Client: One exposed histidine catches my eye on this target, ringed by loops and strands. The protein is the tail assembly chaperone gp38 from Enterobacteriaceae, or perhaps one domain of it. I have a 67-residue minibinder to improve against it.
Target sequence: MKLKSVKRYYPDDMPFGENIQYFIDENGVDFYSAIEHFNLKYKLCIHPETKVIHSVSEDISKLYPAGFDIVETDNVPYDDIISGKYQFVDNRIIMRTYNEIEITQITNIEKSERLKLANKNIMPLQDAVDLGIATTEEMQKLDAWKKYRVEINRTNTSNSLNISWPLPPNV
Starting binder: DLDRAREDLPLREQILRWLRRNGVDEGVIAIAREVFSGEFMRAPTEEEERQIRELEEAQAEFMAELR

The predicted pose of the binder on its target:
């Protein structure tokens, strides 16, 4: 469950009690009505633009949600999580040193390494085919590596560190 | 337990110190403490509404300067 850009509001009927503050996200979801839909151990208030983690609680009712997105996770791997050094991006807690540019750089390096492996295996096999001396096995390996290279090139690296990379051929 | 782990200075404490350095009135600081403790869920007065807006603006400004 996620709430986006939560703000204070004034409902007409006050379904969760009178004389309390009410909160709503940008999609019209009331904070109190959303509580039962949060199922993971930790709930976080994060800044809507920078994704910097402001607060965390196992009990969502202890969060003051106005001004934040509200998100959830089962894993908090740092004991200084609310120090301002961490962001919640793509369902992961990362240090701020991994901004969107750095995420793209990391995933593009991983993509490039896989393409390099594919090209290394393709080049000698392609030479054998071009010279008319490739065996049936070499032709099959070439096709497998070319398919792998196509799949790697088509893999989207723009917005996630958690990429399901195609597996290289065994042969 | 995370609640028992030693933490570095949390963002809420950094924000309170920043508010104090910038001469923000004591009413806003008092509201900030209640908000950060999760104790301010009651409907605010008109003055408290103003104080909340000032806190929200200051907090947004502080958070935007983190890099």
């Amino acid at each position: 469950m996620k709430l986006k850009s939560v703000k204070r509001y004034y409902p007409d009927d006050m379904p969760f009690g009178e004389n309390i503050q009410y909160f709503i996200d940008e999609n019209g979801v009331d904070f109190y009505s959303a509580i039962e839909h949060f199922n993971l151990k930790y709930k976080l208030c994060i800044h809507p633009e920078t994704k910097v983690i402001h607060s965390v609680s196992e009990d969502i009712s202890k969060l003051y949600p106005a001004g934040f997105d509200i998100v959830e996770t089962d894993n908090v791997p740092y004991d200084d999580i609310i120090s301002g050094k961490y962001q919640f991006v793509d369902n992961r807690i990362i240090m701020r040193t991994y901004n969107e540019i750095e995420i793209t750089q990391i995933t593009n390096i991983e993509k490039s390494e896989r393409l390099k492996l594919a090209n290394k295996n393709i080049m000698p096999l392609q030479d054998a085919v071009d010279l008319g001396i490739a065996t049936t096995e070499e032709m099959q390996k070439l096709d497998a590596w070319k398919k792998y290279r196509v799949e790697i090139n088509r893999t989207n690296t723009s917005n996630s560190l958690n990429i399901s990379w195609p597996l290289p051929p065994n042969v | 337990d995370l609640d028992r782990a030693r933490e570095d200075l949390p963002l809420r404490e950094q924000i309170l110190r920043w508010l104090r350095r910038n001469g923000v009135d004591e009413g806003v600081i008092a509201i900030a403490r209640e908000v950060f403790s999760g104790e301010f869920m009651r409907a605010p007065t008109e003055e408290e509404e103003r104080q909340i807006r000032e806190l929200e603006e200051a907090q947004a400004e502080f958070m935007a300067e983190l890099r």
The histidine is the target's H54. What does the binder do there?

Consultant: Four binder side chains pack around it: L11 from helix 1, F36 from helix 2, and Q59 and M63 from helix 3. Elsewhere, the binder's E49 and E56 form salt bridges with the target's R8, and the loop from F40 to A43 runs along the target's N19 and Q21, held by backbone hydrogen bonds. All of this is modelled: structures and outcomes alike are computed, and nothing here has been measured.

Client: Start with G38V + A43V, two loop positions given bulkier side chains.

Consultant: The pair is predicted to be damaging, so the starting design stays the working design. G38 makes only slight contact with the target's K62, while A43 packs on N19 and shares a backbone hydrogen bond with it. The model finds no reliable placement for the variant, so its new contacts are unknown. Added bulk in a close-fitting loop may be the problem, but the two effects can't be separated.

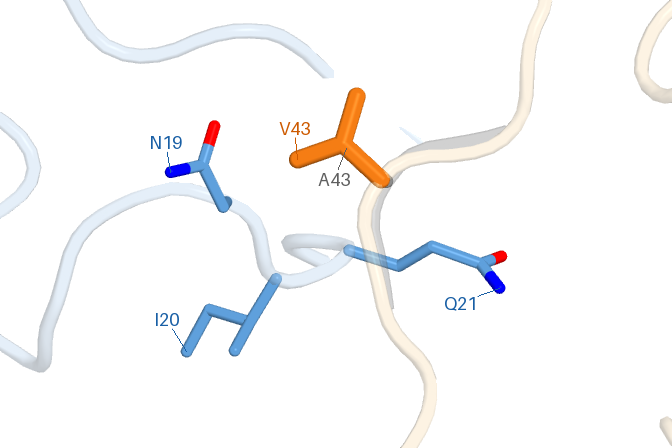
A43V in close-up, with the old side chain gray, the new one orange and the target's N19, I20 and Q21 blue. These views use one predicted model apiece and draw its polar contacts as dashes; a bond that most other predictions lack is treated as absent in the text.

Client: Next, I52E alone, on helix 3.

Consultant: That substitution is predicted to destabilize the complex, and it is not kept. I52 packs against the target's R8; where E52 would settle is uncertain. An acid near an arginine sounds attractive, so the result suggests that this spot values a greasy side chain more than another charge.

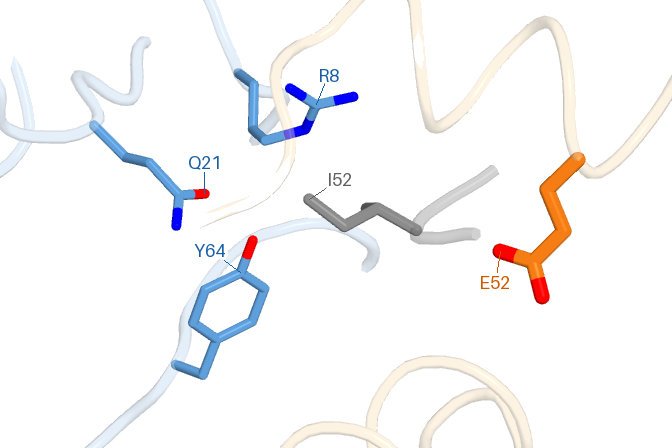
I52E in close-up, with the target's R8, Q21 and Y64.

Client: And M41K, in the loop after helix 2?

Consultant: Advantageous, according to the prediction, and K41 joins the working design. M41 packs on the target's F23 and pairs with Q21 through backbone hydrogen bonding. K41 keeps both contacts, and its side chain adds hydrogen bonds to the backbone of S61 and L63. The likely reason is that lysine's polar tip finds partners methionine cannot use. As a single substitution, it earns the credit itself.

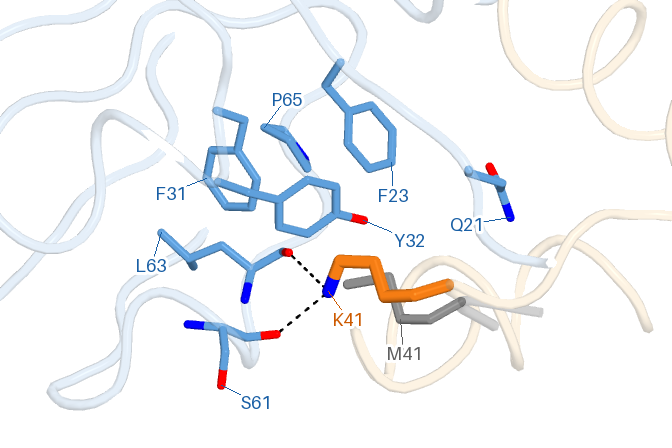
M41K in close-up, with the target's Q21, F23, S61 and L63 among the residues drawn.

Client: Then E7A + F36Y, one in the loop before helix 1 and one on helix 2.

Consultant: Together they are predicted to stabilize the complex, and both are carried forward. E7 only grazes the target's K85 and R114, and A7 has no steady contact. Y36 packs on H54 just as F36 does. Elsewhere, L66 gains packing on V52 while Q59 loses its hydrogen bond to H54. These contacts don't clearly explain the gain, and neither substitution can claim it.

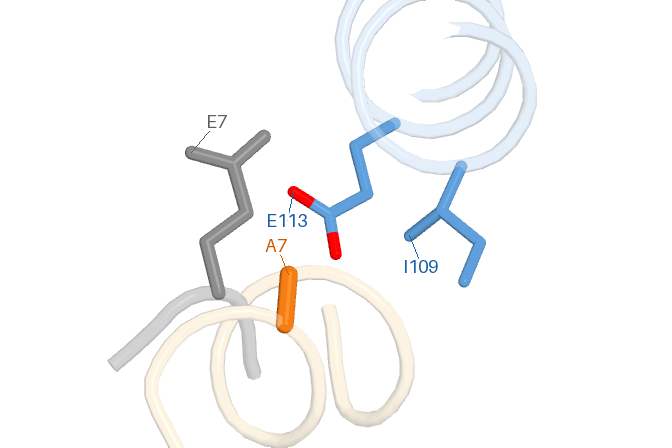
E7A in close-up, with the target's I109 and E113.

Client: What about R12E + Y36F, on helices 1 and 2?

Consultant: This trial is predicted to be damaging, and the working design keeps R12 and Y36. R12 lightly touches the target's H54 and I82; E12 packs on H54, as does F36. The pose shifts, however, and Q59 loses its packing on F68 while M63 loses H47. Those losses may contribute, but they can't be pinned on either substitution.

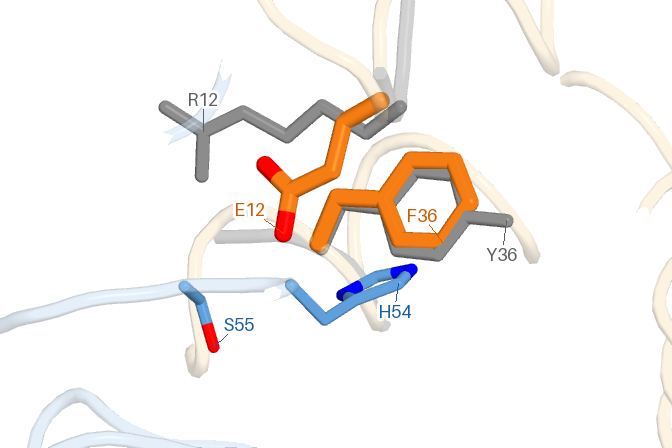
R12E and Y36F in close-up, with the target's H54 and S55.

Client: Try Q14N + E65K, on helices 1 and 3.

Consultant: The pair is predicted to be tolerated, with no real change, so the working design stands. Q14's side chain hydrogen-bonds to the backbone of the target's S83, and the shorter N14 has no steady contact. K65 just reaches E102, where E65 touches nothing steadily, and M63 gains packing on F68. Small gains may offset the lost hydrogen bond.

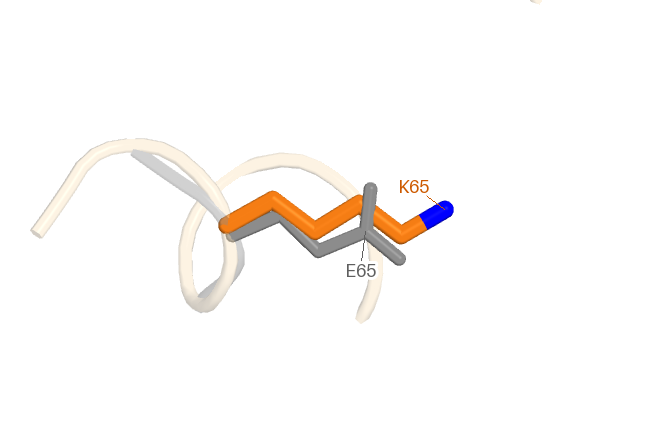
E65K in close-up, with no target residue near enough to be drawn.

Client: Now D8R + G38L, both in loops.

Consultant: Predicted to destabilize the complex, this pair is dropped. Position 8 has no steady target contact before or after. L38 brushes the target's S61, K62, L63 and Y64, where G38 meets only the first two. R67 even gains a salt bridge with the target's E49 and a backbone hydrogen bond to E102. The contacts therefore don't explain the loss.

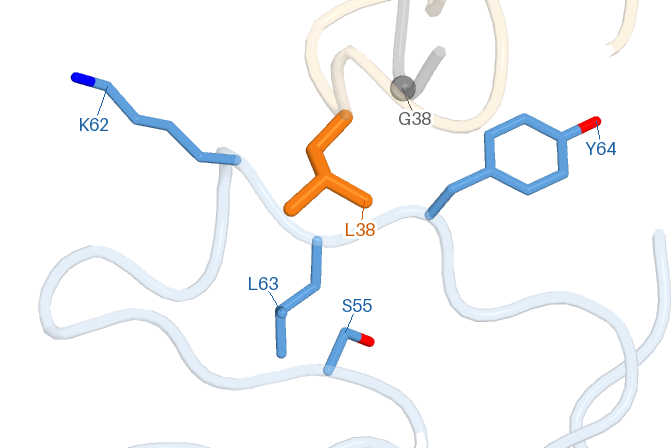
G38L in close-up, with the target's S55, K62, L63 and Y64.

Client: A5L + E56K, in the first loop and on helix 3?

Consultant: Here the prediction is strongly damaging, and the working design is unchanged. A5 has no steady contact, but E56 forms a salt bridge with the target's R8. The variant has no dependable pose. Lysine would set positive against positive there, a probable cause, although A5L may also play a part.

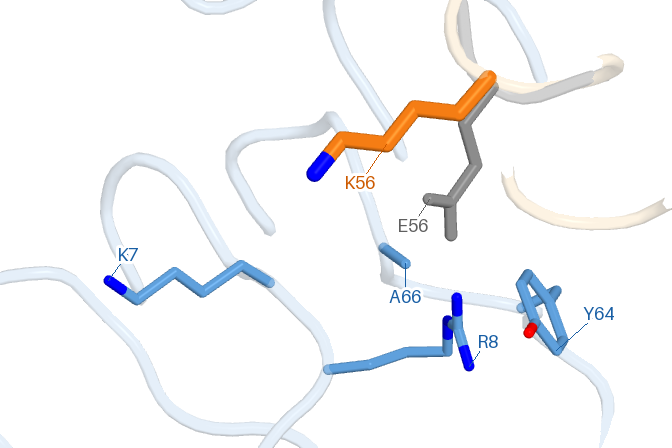
E56K in close-up, with the target's K7, R8, Y64 and A66.

Client: E49Q + R67Q, then, on helix 3 and in the C-terminal loop.

Consultant: A large loss is predicted: the pair strongly destabilizes the complex and goes no further. E49 has a salt bridge with the target's R8 and a hydrogen bond to Y10; Q49 merely grazes Y10. R67 trades its backbone hydrogen bond to Q87 for Q67's packing on T50. Q59 regains a hydrogen bond to H54, evidently not enough. Losing the charge opposite R8 is a plausible reason, with R67Q still a possible contributor.

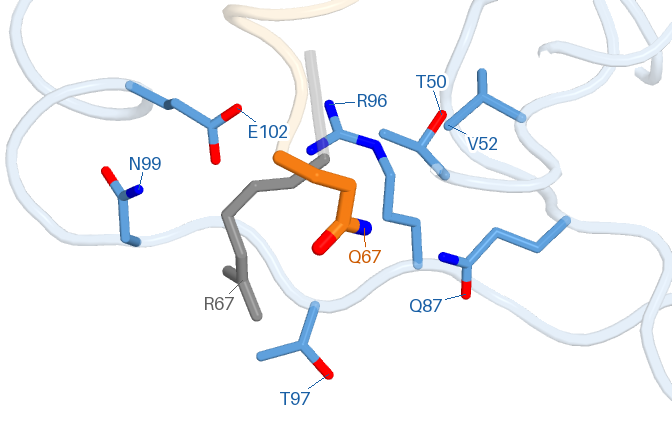
R67Q in close-up, with the target's T50, Q87, R96 and E102 among the residues drawn.

Client: How does R4N + F40H fare, both in loops?

Consultant: It is predicted to be damaging and is left out. R4 and N4 both lack steady contact. F40's backbone hydrogen bond to the target's Q21 disappears with H40, while R67 gains one to E102. The lost anchor at Q21 may matter, though histidine's greater polarity could be what disturbs it.

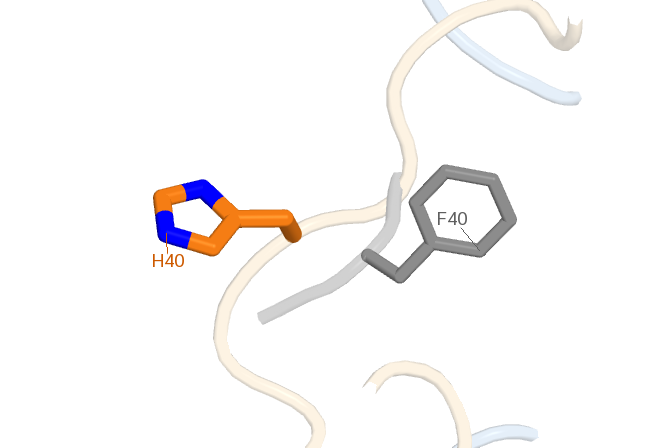
F40H in close-up, with no target residue near enough to be drawn.

Client: Consider V35A + L66F, on helix 2 and in the C-terminal loop.

Consultant: This pair is predicted to be advantageous, and both substitutions enter the working design. A35 still packs on the target's Y64, as V35 does. L66 gives up packing on V52 and R96 and a backbone hydrogen bond to R96, while F66 only skims H47 and T50. The pose shifts: R6 now packs on I109 and D8 on I106, but L11 loses its backbone hydrogen bond with I82. The contacts alone don't account for the gain.

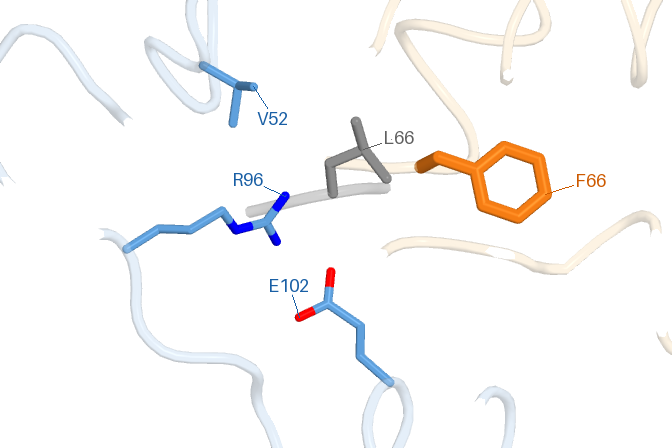
L66F in close-up, with the target's V52, R96 and E102.

Client: And E34A + I52L, on helices 2 and 3?

Consultant: The complex is predicted to be stabilized, so A34 and L52 are carried forward. Neither E34 nor A34 has steady contact. L52 packs on the target's R8 much as I52 does, which keeps a greasy side chain there. F40 loses packing on Q21, and K41 on F23, so the improvement isn't visible in the contacts.

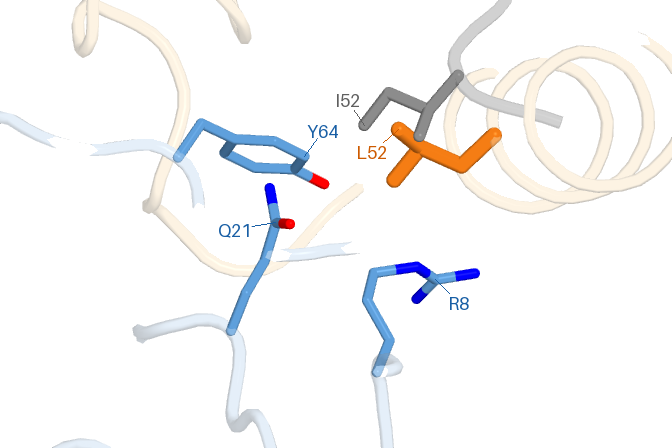
I52L in close-up, with the target's R8, Q21 and Y64.

Client: A35P + E56V, on helices 2 and 3.

Consultant: Strongly damaging, by the prediction, and rejected. A35 packs on the target's Y64 and E56 holds its salt bridge with R8, but no trustworthy pose emerges for the variant. Valine cannot supply the charge that R8 pairs with, and proline fits poorly within a helix. Either could be responsible.

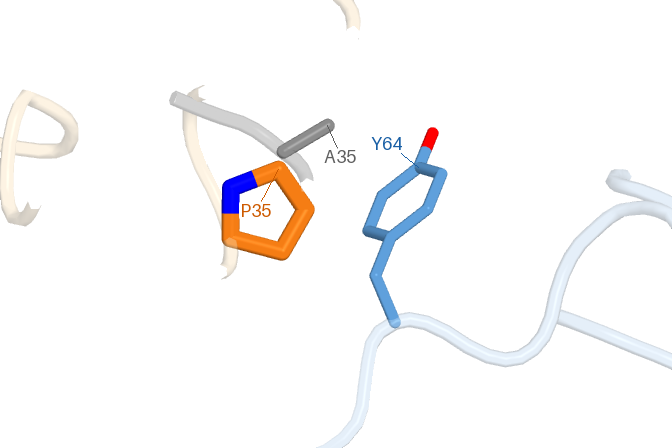
A35P in close-up, with the target's Y64.

Client: L11F + E49Y, putting aromatics on helices 1 and 3?

Consultant: The pair is predicted to strongly destabilize the complex, so L11 and E49 stay. F11 looks comfortable: it keeps the target's V52 and H54, adds G84 and forms a backbone hydrogen bond with I82. Y49 packs on Y10 but loses the salt bridge with R8. R17 gains salt bridges with E110 and E113, yet R6 loses its own with E113. The missing negative charge at 49 again seems the likelier cause, without clearing L11F.

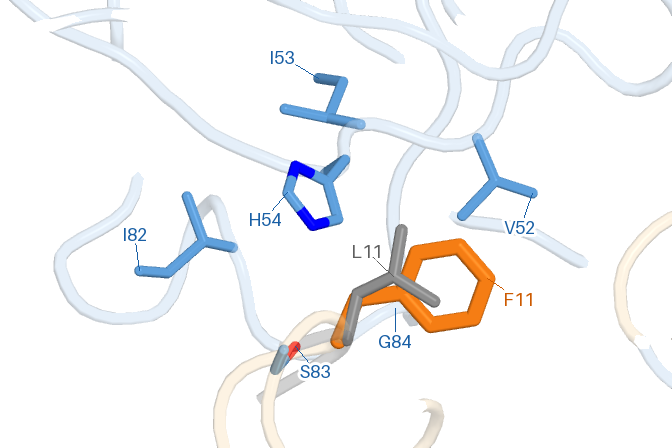
L11F in close-up, with the target's V52, H54, I82 and G84 among the residues drawn.

Client: Y36M + G38Y, on helix 2 and in the loop beyond it.

Consultant: Another large loss is predicted, and this highly damaging pair is not adopted. Y36 packs on the target's H54 and F68, whereas M36 scarcely meets H54. Y38 does pack on K62, and K41 on F23, without rescuing the design. Losing an aromatic ring beside H54 and F68 may be the reason, though G38Y could share the blame.

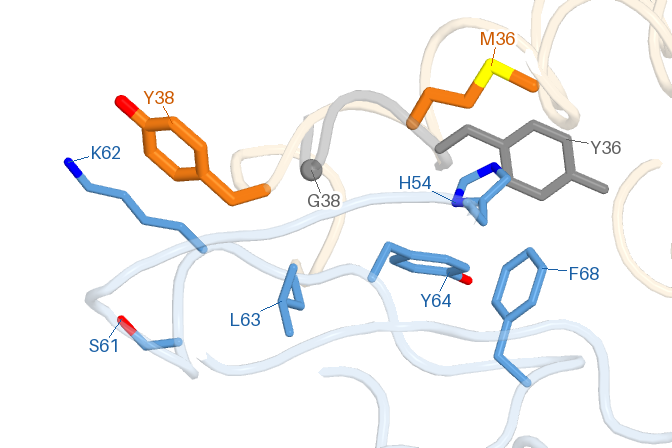
Y36M and G38Y in close-up, with the target's H54, K62 and F68 among the residues drawn.

Client: Keep Y36M, but join it to K41Q in the loop.

Consultant: Y36M + K41Q is predicted to be damaging too, and the working design holds. M36 again has only a light touch on the target's H54. Q41 keeps the hydrogen bonds to Q21, S61 and L63 but loses packing on Y64; P44 gains packing on Q21. The weakened contact at 36 is a reasonable suspect, alongside the shorter reach of Q41.

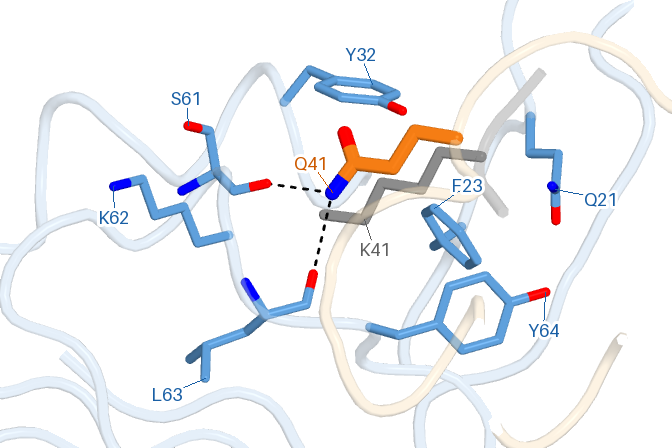
K41Q in close-up, with the target's Q21, S61, L63 and Y64 among the residues drawn.

Client: R12P + A64R, near the start of helix 1 and on helix 3?

Consultant: Advantageous, the prediction says, and both are kept. P12 packs on the target's H54, as R12 does. R64 lightly touches H47, E49 and T50, where A64 has no steady contact. The pose shifts, restoring P10's packing on I82 and L11's backbone hydrogen bond with I82, at the cost of R6's salt bridge with E113. The recovered contacts near I82 may help, but the credit belongs to the pair.

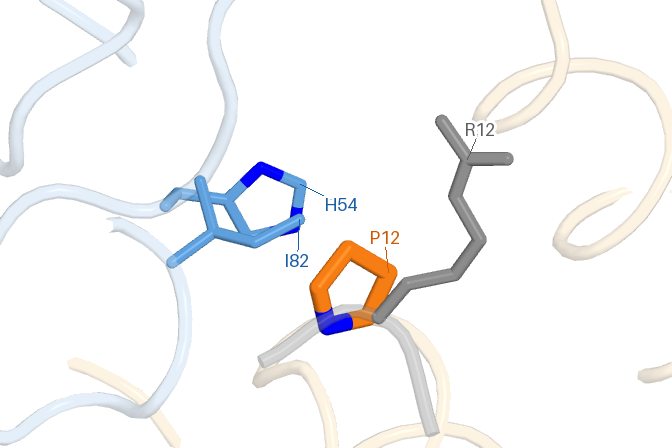
R12P in close-up, with the target's H54 and I82.

Client: So which sequence is the overall best?

Consultant: The one just reached. It carries E7A, R12P, E34A, V35A, F36Y, M41K, I52L, A64R and L66F, and is predicted to bind far better than the start, in a confidently modelled pose.
Final design: DLDRARADLPLPEQILRWLRRNGVDEGVIAIARAAYSGEFKRAPTEEEERQLRELEEAQAEFMREFR

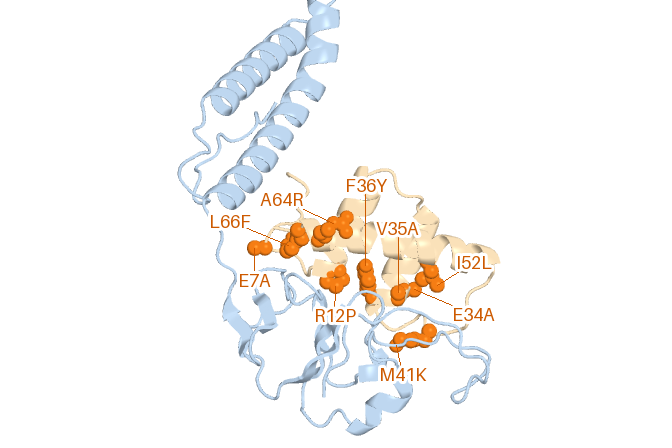
The whole complex, target pale blue and binder pale orange, with the side chains that differ from the start as orange spheres.

Client: What does this target want from a binder?

Consultant: Around the target's R8, the predictions favor acids at 49 and 56 with a greasy side chain between them at 52. Every replacement of either acid comes with a large predicted loss, though always in a pair; I52E fails alone, while leucine is accepted.

Around H54, they favor leucine at 11, an aromatic at 36 and methionine at 63. Tyrosine is the choice at 36, but its edge over phenylalanine is never isolated; methionine there appears only in losing pairs. Proline at 12 suits the final pose.

Along N19 and Q21, keep the backbone hydrogen bonds of 40 to 43. Lysine at 41 is the clearest single gain, reaching the backbone of S61 and L63. Keep 43 small, and leave glycine at 38: valine, leucine and tyrosine all sit in losing pairs. At 35, facing Y64, small alanine works and proline is best avoided.

At the C-terminal end, phenylalanine at 66 finally packs on V52, G84 and R96, and arginine at 67 is worth keeping. By contrast, the hydrogen bond from Q14 to S83 looks dispensable. Above all, avoid losing negative charge opposite R8, and treat lessons from paired substitutions as provisional.